User: The target is a DUF4468 domain-containing protein from Antarcticibacterium, possibly just one domain of it: MKITLLFLLVLTTTSGISQEVYTSHATQHFPSAEVISMDRVITVDDQKITIKSVTNENKVKIQTLQITGKVTNYDNGYSFVEYRCTTRNSRSPSTVIIKKDRPSFITLLQPSLTDHNTLEELKILLDR
The starting binder is a nanobody: EVQLVESGGGLVQAGGSLRLSCVASGITVSISDLAWYRQPPGNERDWVATIFLSAKNYADSVKGRFTVSRDNAKNTLYLQMNSLEPEDTATYYCWDEDNKIWGQGTLVTVSS

Predicted complex (target, then binder):
């Protein structure tokens, strides 16, 4: 008996940009595991990931990561997407990892500002 | 598909107050980076106020008199304008920084 599973992929094409939007109020830094309060909006479209944050000084800080690659990985029954990114004016690679279904956090791996041979790991804790 | 529709402009005496509204569609106001601008007659568009999450910022000329706020349930951005001066006479515009979209504007005239 053949079971044909038909997934109806509803593609909504718009003249504009299709995007996913996440909000956050806290970020966990590694290896310390320290949680720091910071309000953020993260947008993901086909070309870039934008992280807008409110700083302690009541200013908006914008980090824009250009997507250069996208890999879907599977681990222990979970699907997640690994976005390979660079900054607009830098070739420093960054990686953003998002679980495909109902993520509770976004992982950001980026070069340390003080030592480009080491990685900074942030888990941006998502609001729901 | 993003639309911003301003309202609440009109004629007001110096020292009076007005509240402008900007009703948004195609975006969620609570998480959007939104601003008010104004264009005095015969002049360029000037920044007035910005709101993003908890951050609110104002042009020096309006600090203490104007307050930006939002009602998330109505998906609406507000500009409360108090102690109005003739120099506040302008067309006021709502701006979406993320999508680079303007509203149509609402005219405020402050008479002396």
């Amino acid at each position: 008996m053949k079971i044909t599973l038909l997934f109806l992929l509803v593609l909504t094409t718009t003249s504009g940009i299709s995007q996913e939007v996440y909000t956050s109020h806290a970020t966990q830094h590694f290896p310390s595991a320290e949680v720091i309060s910071m309000d953020r909006v993260i947008t993901v479209d086909d070309q870039k990931i934008t992280i807008k944050s409110v700083t302690n000084e009541n200013k908006v800080k914008i980090q824009t990561l250009q997507i250069t690659g996208k890999v879907t990985n599977y681990d222990n029954g979970y699907s997640f997407v690994e976005y390979r990114c660079t900054t607009r004016n830098s070739r420093s690679p960054s990686t953003v990892i998002i679980k495909k279904d109902r993520p509770s956090f976004i992982t950001l791996l980026q070069p340390s500002l003080t030592d480009h041979n080491t990685l900074e790991e942030l888990k941006i804790l998502l609001d729901r | 598909e993003v639309q911003l529709v301003e309202s609440g402009g009109g004629l007001v005496q110096a020292g009076g107050s007005l509240r402008l509204s900007c009703v948004a569609s195609g975006i969620t106001v609570s998480i959007s980076d939104l601003a008010w601008y104004r264009q005095p007659p015969g002049n360029e568009r000037d920044w007035v106020a910005t709101i993003f999450l908890s951050a609110k910022n104002y042009a020096d000329s309006v600090k203490g008199r104007f307050t930006v706020s939002r009602d998330n349930a109505k998906n609406t951005l507000y500009l409360q304008m108090n102690s109005l001066e003739p120099e506040d006479t302008a067309t006021y515009y709502c701006w979406d920084e993320d999508n680079k979209i303007w509203g149509q504007g609402t005219l405020v005239t402050v008479s002396s």
Where do they meet?

Expert: The site is mostly strand, including target Val21, Thr23, Arg40, Val41, Lys52 to Val54, Asn58 to Val60 and Ile62, plus Asp39 in a loop. The nanobody approaches with all three CDRs, and both chains are numbered sequentially. Structures and effects on binding alike are a model's computed judgments, not measurements. Each design is compared with the reference, the best one so far.

User: What happens with binder swaps Phe52→Ile and Leu53→Phe?

Expert: In CDR2, Phe52 rests against target Val41, Lys52, Val54 and Val60, while Leu53 meets Asp39, Arg40, Val41 and Val54. Predicted binding is much weaker, with no reliable placement of the binder. Both new residues are hydrophobic, so shape may be the problem, though neither can be blamed alone.

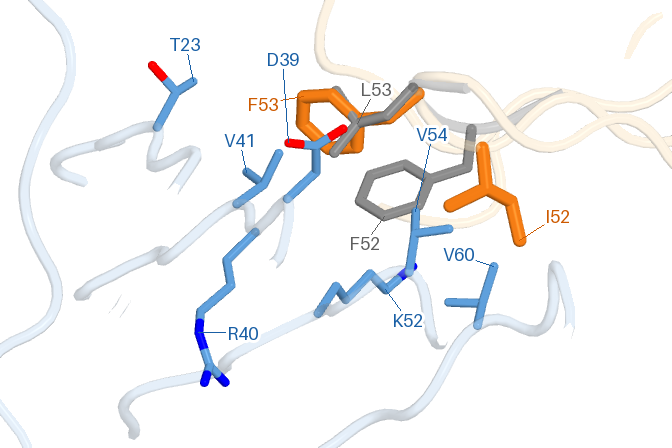
Phe52→Ile and Leu53→Phe overlaid on the reference pose near target Val41, Lys52 and Val54, with old side chains gray, new ones orange and target residues blue. Dashes in these pictures mark polar contacts in a single prediction; the description keeps to bonds found in a majority of the models.

User: What about Phe52→Tyr with Leu53→Ala?

Expert: The same two residues cover the target's valine patch. This design ranks far lower, and its position on the target is uncertain. Tyrosine adds a polar hydroxyl and alanine removes most of a side chain; either could spoil the fit.

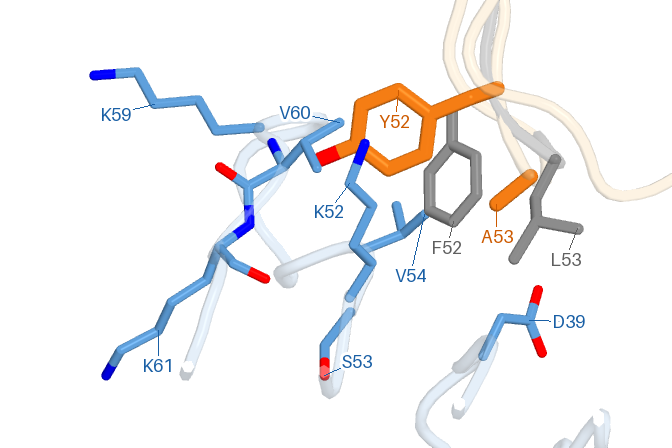
Phe52→Tyr and Leu53→Ala overlaid on the reference pose near target Lys52, Val54 and Val60.

User: And Ile31→Gln with Glu97→Tyr?

Expert: Ile31 in CDR1 leans on target Thr23, and Glu97 in CDR3 only grazes target Lys52. The pair is expected to hurt badly, leaving no dependable binding arrangement. Lost hydrophobic contact or added aromatic bulk might be responsible.

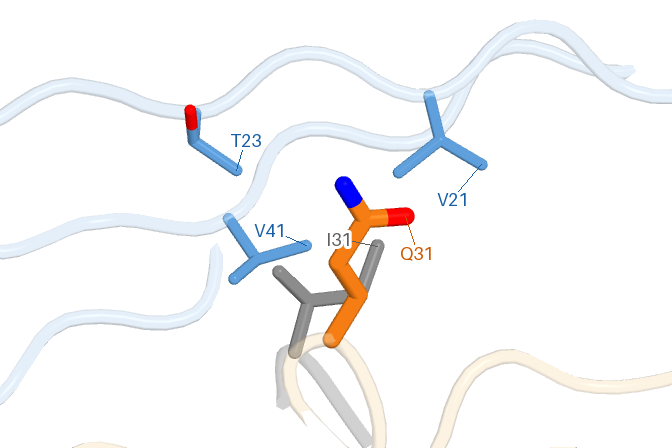
Ile31→Gln overlaid on the reference pose near target Val21, Thr23 and Val41.

User: How do Phe52→His and Ser54→Asn fare?

Expert: Phe52 lies on the valine patch, while binder Ser54 brushes target Asp39, Val54 and Asn58. The modelled interface deteriorates sharply, and no convincing complex forms. Histidine's smaller, polar ring plausibly suits valines poorly, but the asparagine may contribute too.

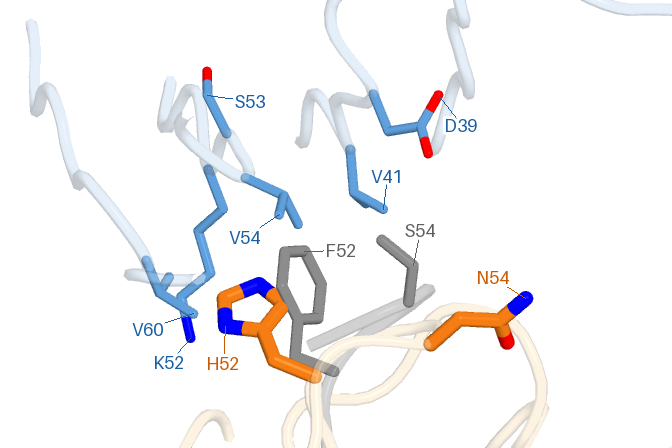
Phe52→His and Ser54→Asn overlaid on the reference pose near target Asp39, Val41 and Val54.

User: What does Phe52→Pro do alone?

Expert: It replaces the ring spanning target Val41, Lys52, Val54 and Val60. By the model, this design is far less likely to bind and has no settled position. Proline probably covers too little surface and may also distort CDR2.

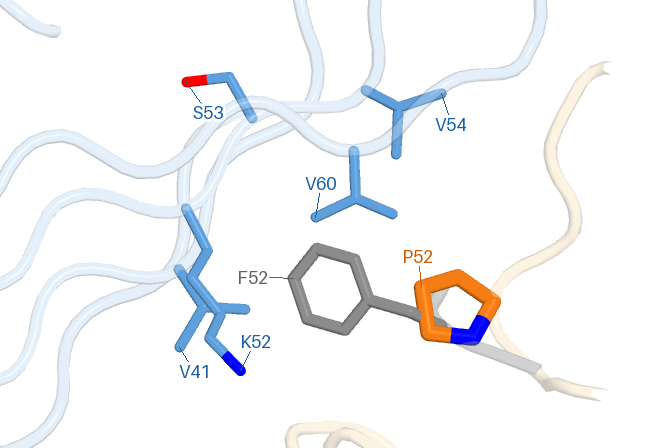
Phe52→Pro overlaid on the reference pose near target Val41, Val54 and Val60.

User: And Phe52→Leu?

Expert: Leucine takes over from that same ring and keeps the position hydrophobic. The design ranks much lower, without a trustworthy pose. Hydrophobicity alone seems insufficient, suggesting that the patch needs the ring's broad, flat face.

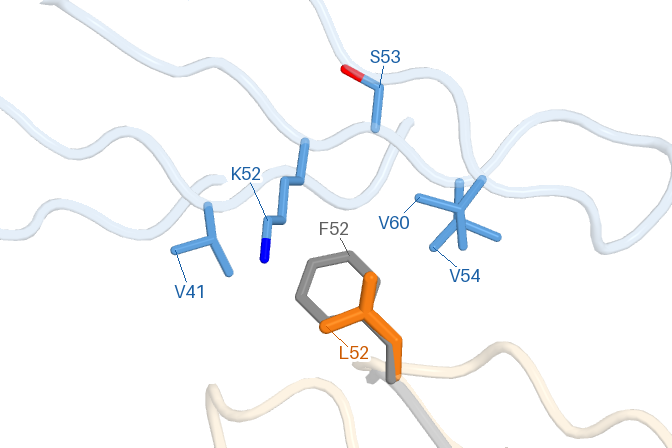
Phe52→Leu beside target Val41, Lys52, Val54 and Val60.

User: What comes of Asp33→Leu with Glu97→Pro?

Expert: Asp33 in CDR1 forms a salt bridge with target Lys52, which Glu97 just skims. Predicted binding is much stronger, and this design becomes the reference. Leu33 lies against target Lys52 and Val60, while Pro97 makes no lasting target contact. Phe52 gains contact with target Ser53, although Leu53 loses Arg40 and binder Lys56 loses its backbone hydrogen bond to Asn58.

Leucine may extend the hydrophobic contact along the lysine's carbon chain while binder Asp98 still pairs with its charge. Proline could also stiffen CDR3, so the credit belongs to the pair.

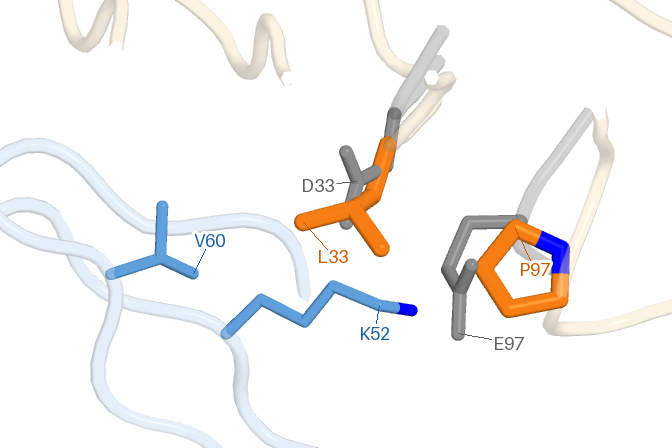
Asp33→Leu and Glu97→Pro with target Lys52 and Val60.

User: From there, what about Leu33→Pro and Leu53→Phe?

Expert: Leu33 contacts target Lys52 and Val60, and Leu53 contacts Asp39, Val41 and Val54. Together the swaps are expected to hurt greatly, and the model cannot place the binder with confidence. Proline may disturb the backbone or phenylalanine may crowd its neighbours; their effects are not separated.

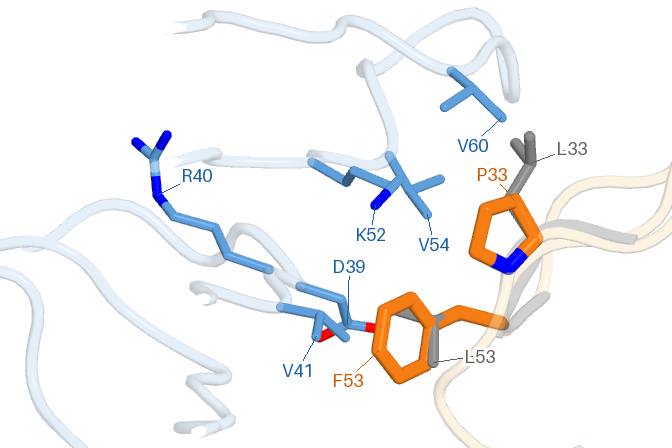
Leu33→Pro and Leu53→Phe overlaid on the reference pose near target Val41, Lys52 and Val60.

User: What is the effect of Ile31→Thr?

Expert: In this reference, Ile31 makes only glancing contact with target Val21, Thr23 and Val41. Predicted binding is far weaker, with no well-defined complex. Such light contacts hardly explain that, though a shorter, more polar side chain might shield this edge less well or alter CDR1.

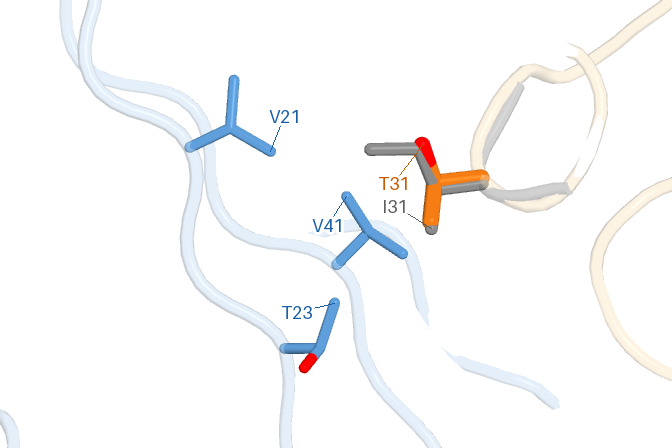
Ile31→Thr overlaid on the reference pose near target Val21, Thr23 and Val41.

User: How about Ser54→Arg with Asp98→Ser?

Expert: Ser54 lightly touches target Val54 and Asn58, and Asp98 in CDR3 holds the salt bridge to target Lys52. The design ranks lower. Arg54 forms a salt bridge with target Asp39, rests on Val54, and hydrogen bonds to Asn58 and the backbone of Thr55. Ser98 keeps just a hydrogen bond to Lys52. Losing that charge pair may outweigh the arginine's new contacts, but neither swap is tested alone.

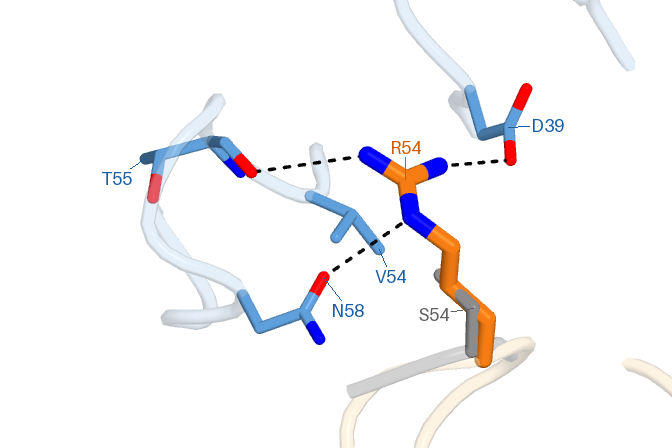
Ser54→Arg with target Asp39, Val54, Thr55 and Asn58.

User: And Leu53→Asn?

Expert: Leu53 sits against target Asp39, Val41 and Val54. The model finds this design much less likely to bind and offers no credible pose. Asparagine is similar in size but polar, so the valines probably need a nonpolar partner here.

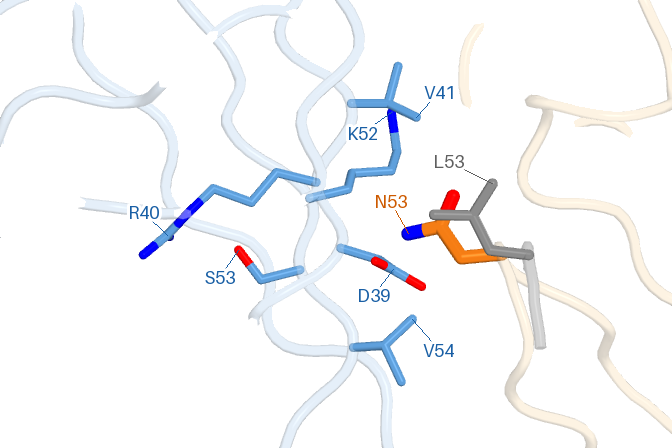
Leu53→Asn overlaid on the reference pose near target Asp39, Val41 and Val54.

User: What does Asn57→Asp do?

Expert: Asn57 in CDR2 is in only faint contact with target Asn58 and Lys59. The modelled interface improves, so this swap joins Leu33 and Pro97 in the reference. Asp57 itself has no persistent target contact, but binder Ser54 now hydrogen bonds to Asn58 and Ala55 settles against Lys59. The benefit looks indirect, perhaps from a small loop shift or longer-range attraction to Lys59.

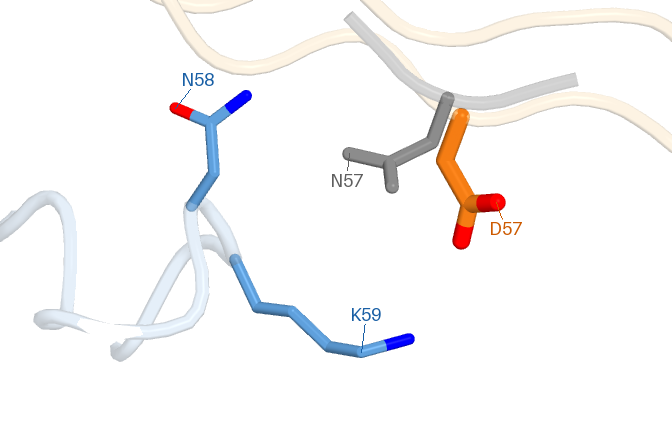
Asn57→Asp near target Asn58 and Lys59.

User: What about Leu33→Asn?

Expert: Leu33 now rests against target Lys52. The design ranks far lower, and the binder's placement becomes unreliable. Asparagine offers neither leucine's hydrophobic surface nor the original aspartate's charge, which may leave it with little hold on the lysine.

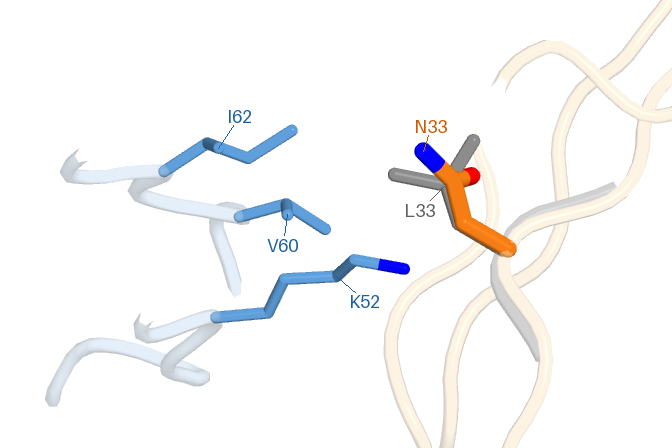
Leu33→Asn beside target Lys52, Val60 and Ile62.

User: And Ala55→Leu?

Expert: Ala55 in CDR2 nestles against target Val54 and Lys59. Predicted binding is much weaker. Leu55 keeps those partners and also reaches Asn58 and Val60, but the hydrogen bond from binder Ser54 to Asn58 disappears. The extra bulk probably nudges the loop out of place, so touching more of the target need not mean a better fit.

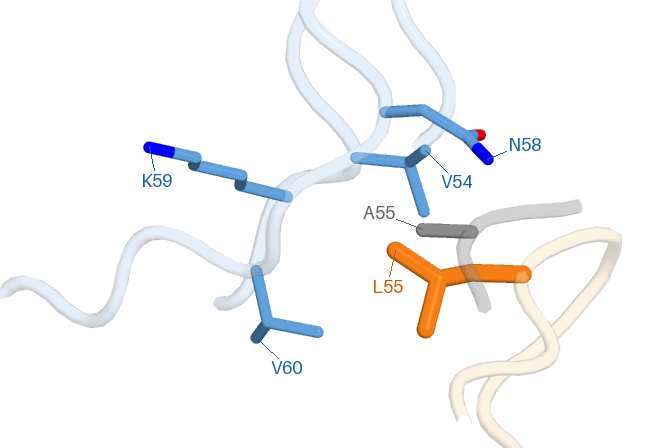
Ala55→Leu among target Val54, Asn58, Lys59 and Val60.

User: How does Asp98→Tyr fare?

Expert: Asp98 supplies the salt bridge to target Lys52. This swap is expected to hurt severely, and no clear binding mode remains. Tyrosine removes the charge and adds bulk. The milder decline with Ser98 is consistent with both mattering, although that design also carries Arg54.

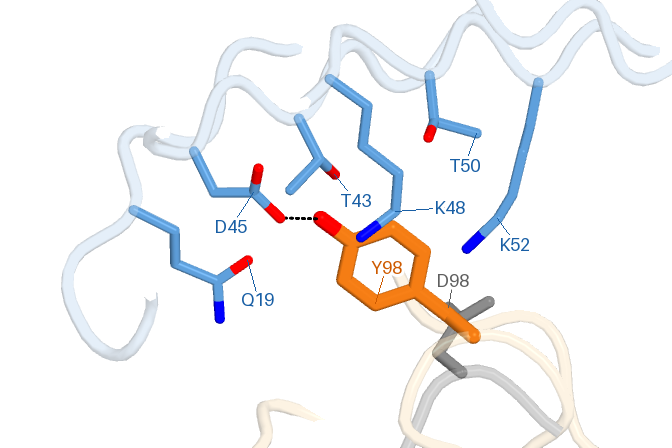
Asp98→Tyr near target Thr43, Thr50 and Lys52.

User: What happens with Ile31→Lys?

Expert: Ile31 brushes target Val21, Thr23 and Val41. The modelled interface deteriorates. Lys31 lies against Thr23, while binder Ala55 loses contact with Lys59. Lysine's long carbon chain may partly substitute for isoleucine, which would explain a smaller penalty than threonine's, but the distant lost contact hints that the binder shifts.

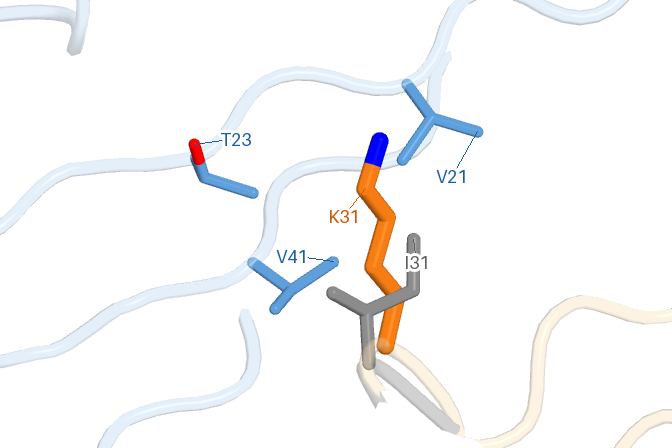
Ile31→Lys beside target Val21, Thr23 and Val41.

User: And Phe52→Tyr by itself?

Expert: Phe52 now spans target Val41, Lys52, Ser53, Val54 and Val60. The design is far less likely to bind, by the model, and lacks a dependable pose. Only a hydroxyl is added, so the site seems to have no room or no suitable hydrogen-bond partner for it.

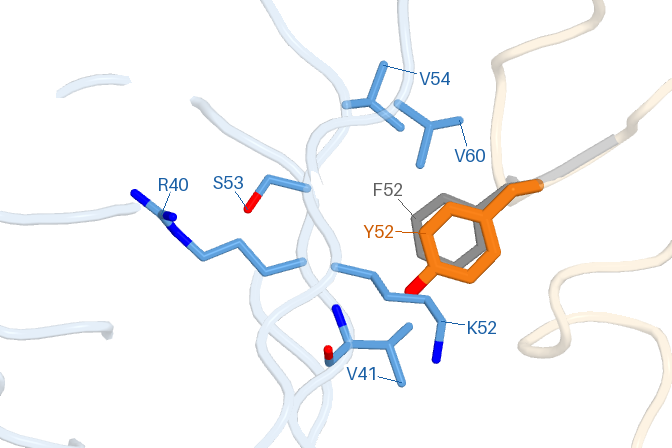
Phe52→Tyr overlaid on the reference pose near target Val41, Ser53 and Val60.

User: Which design is best overall?

Expert: The one carrying Asp33→Leu, Asn57→Asp and Glu97→Pro: EVQLVESGGGLVQAGGSLRLSCVASGITVSISLLAWYRQPPGNERDWVATIFLSAKDYADSVKGRFTVSRDNAKNTLYLQMNSLEPEDTATYYCWDPDNKIWGQGTLVTVSS
It ranks far higher than the start, although its predicted interface is only moderately confident and real binding is unknown.

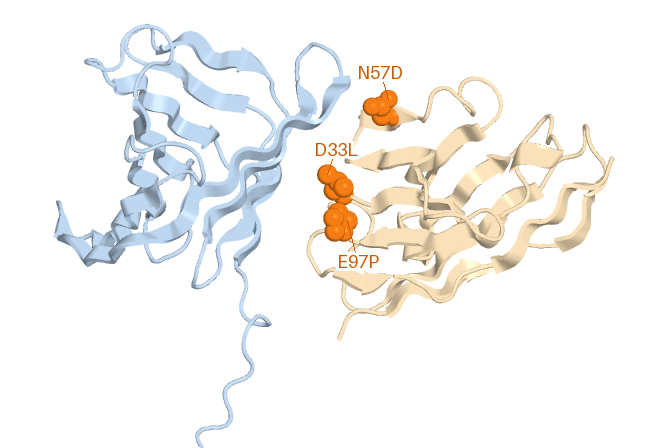
The whole final complex, with the target pale blue, the binder pale orange and side chains that differ from the start as orange spheres.

User: So what does this target want from a binder?

Expert: The predictions favor a closely fitted hydrophobic centre over target Val41, Val54 and Val60. Binder position 52 needs phenylalanine, since leucine, proline and even tyrosine each rank far lower. Leucine suits position 53, covering Val41 and Val54 beside Asp39.

Target Lys52 appears best served by both a nonpolar neighbour, Leu33, and a charged partner, Asp98. Leu33 is favored together with Pro97, whose separate contribution is unknown. Near target Asn58 and Lys59, the predictions favor small side chains, Ser54 for a hydrogen bond and Ala55 for close contact, with Asp57 apparently helping indirectly. Ile31 is worth keeping despite its light contacts.

They argue against asparagine at 33 or 53, threonine or lysine at 31, leucine's bulk at 55, and giving up the negative charge at 98.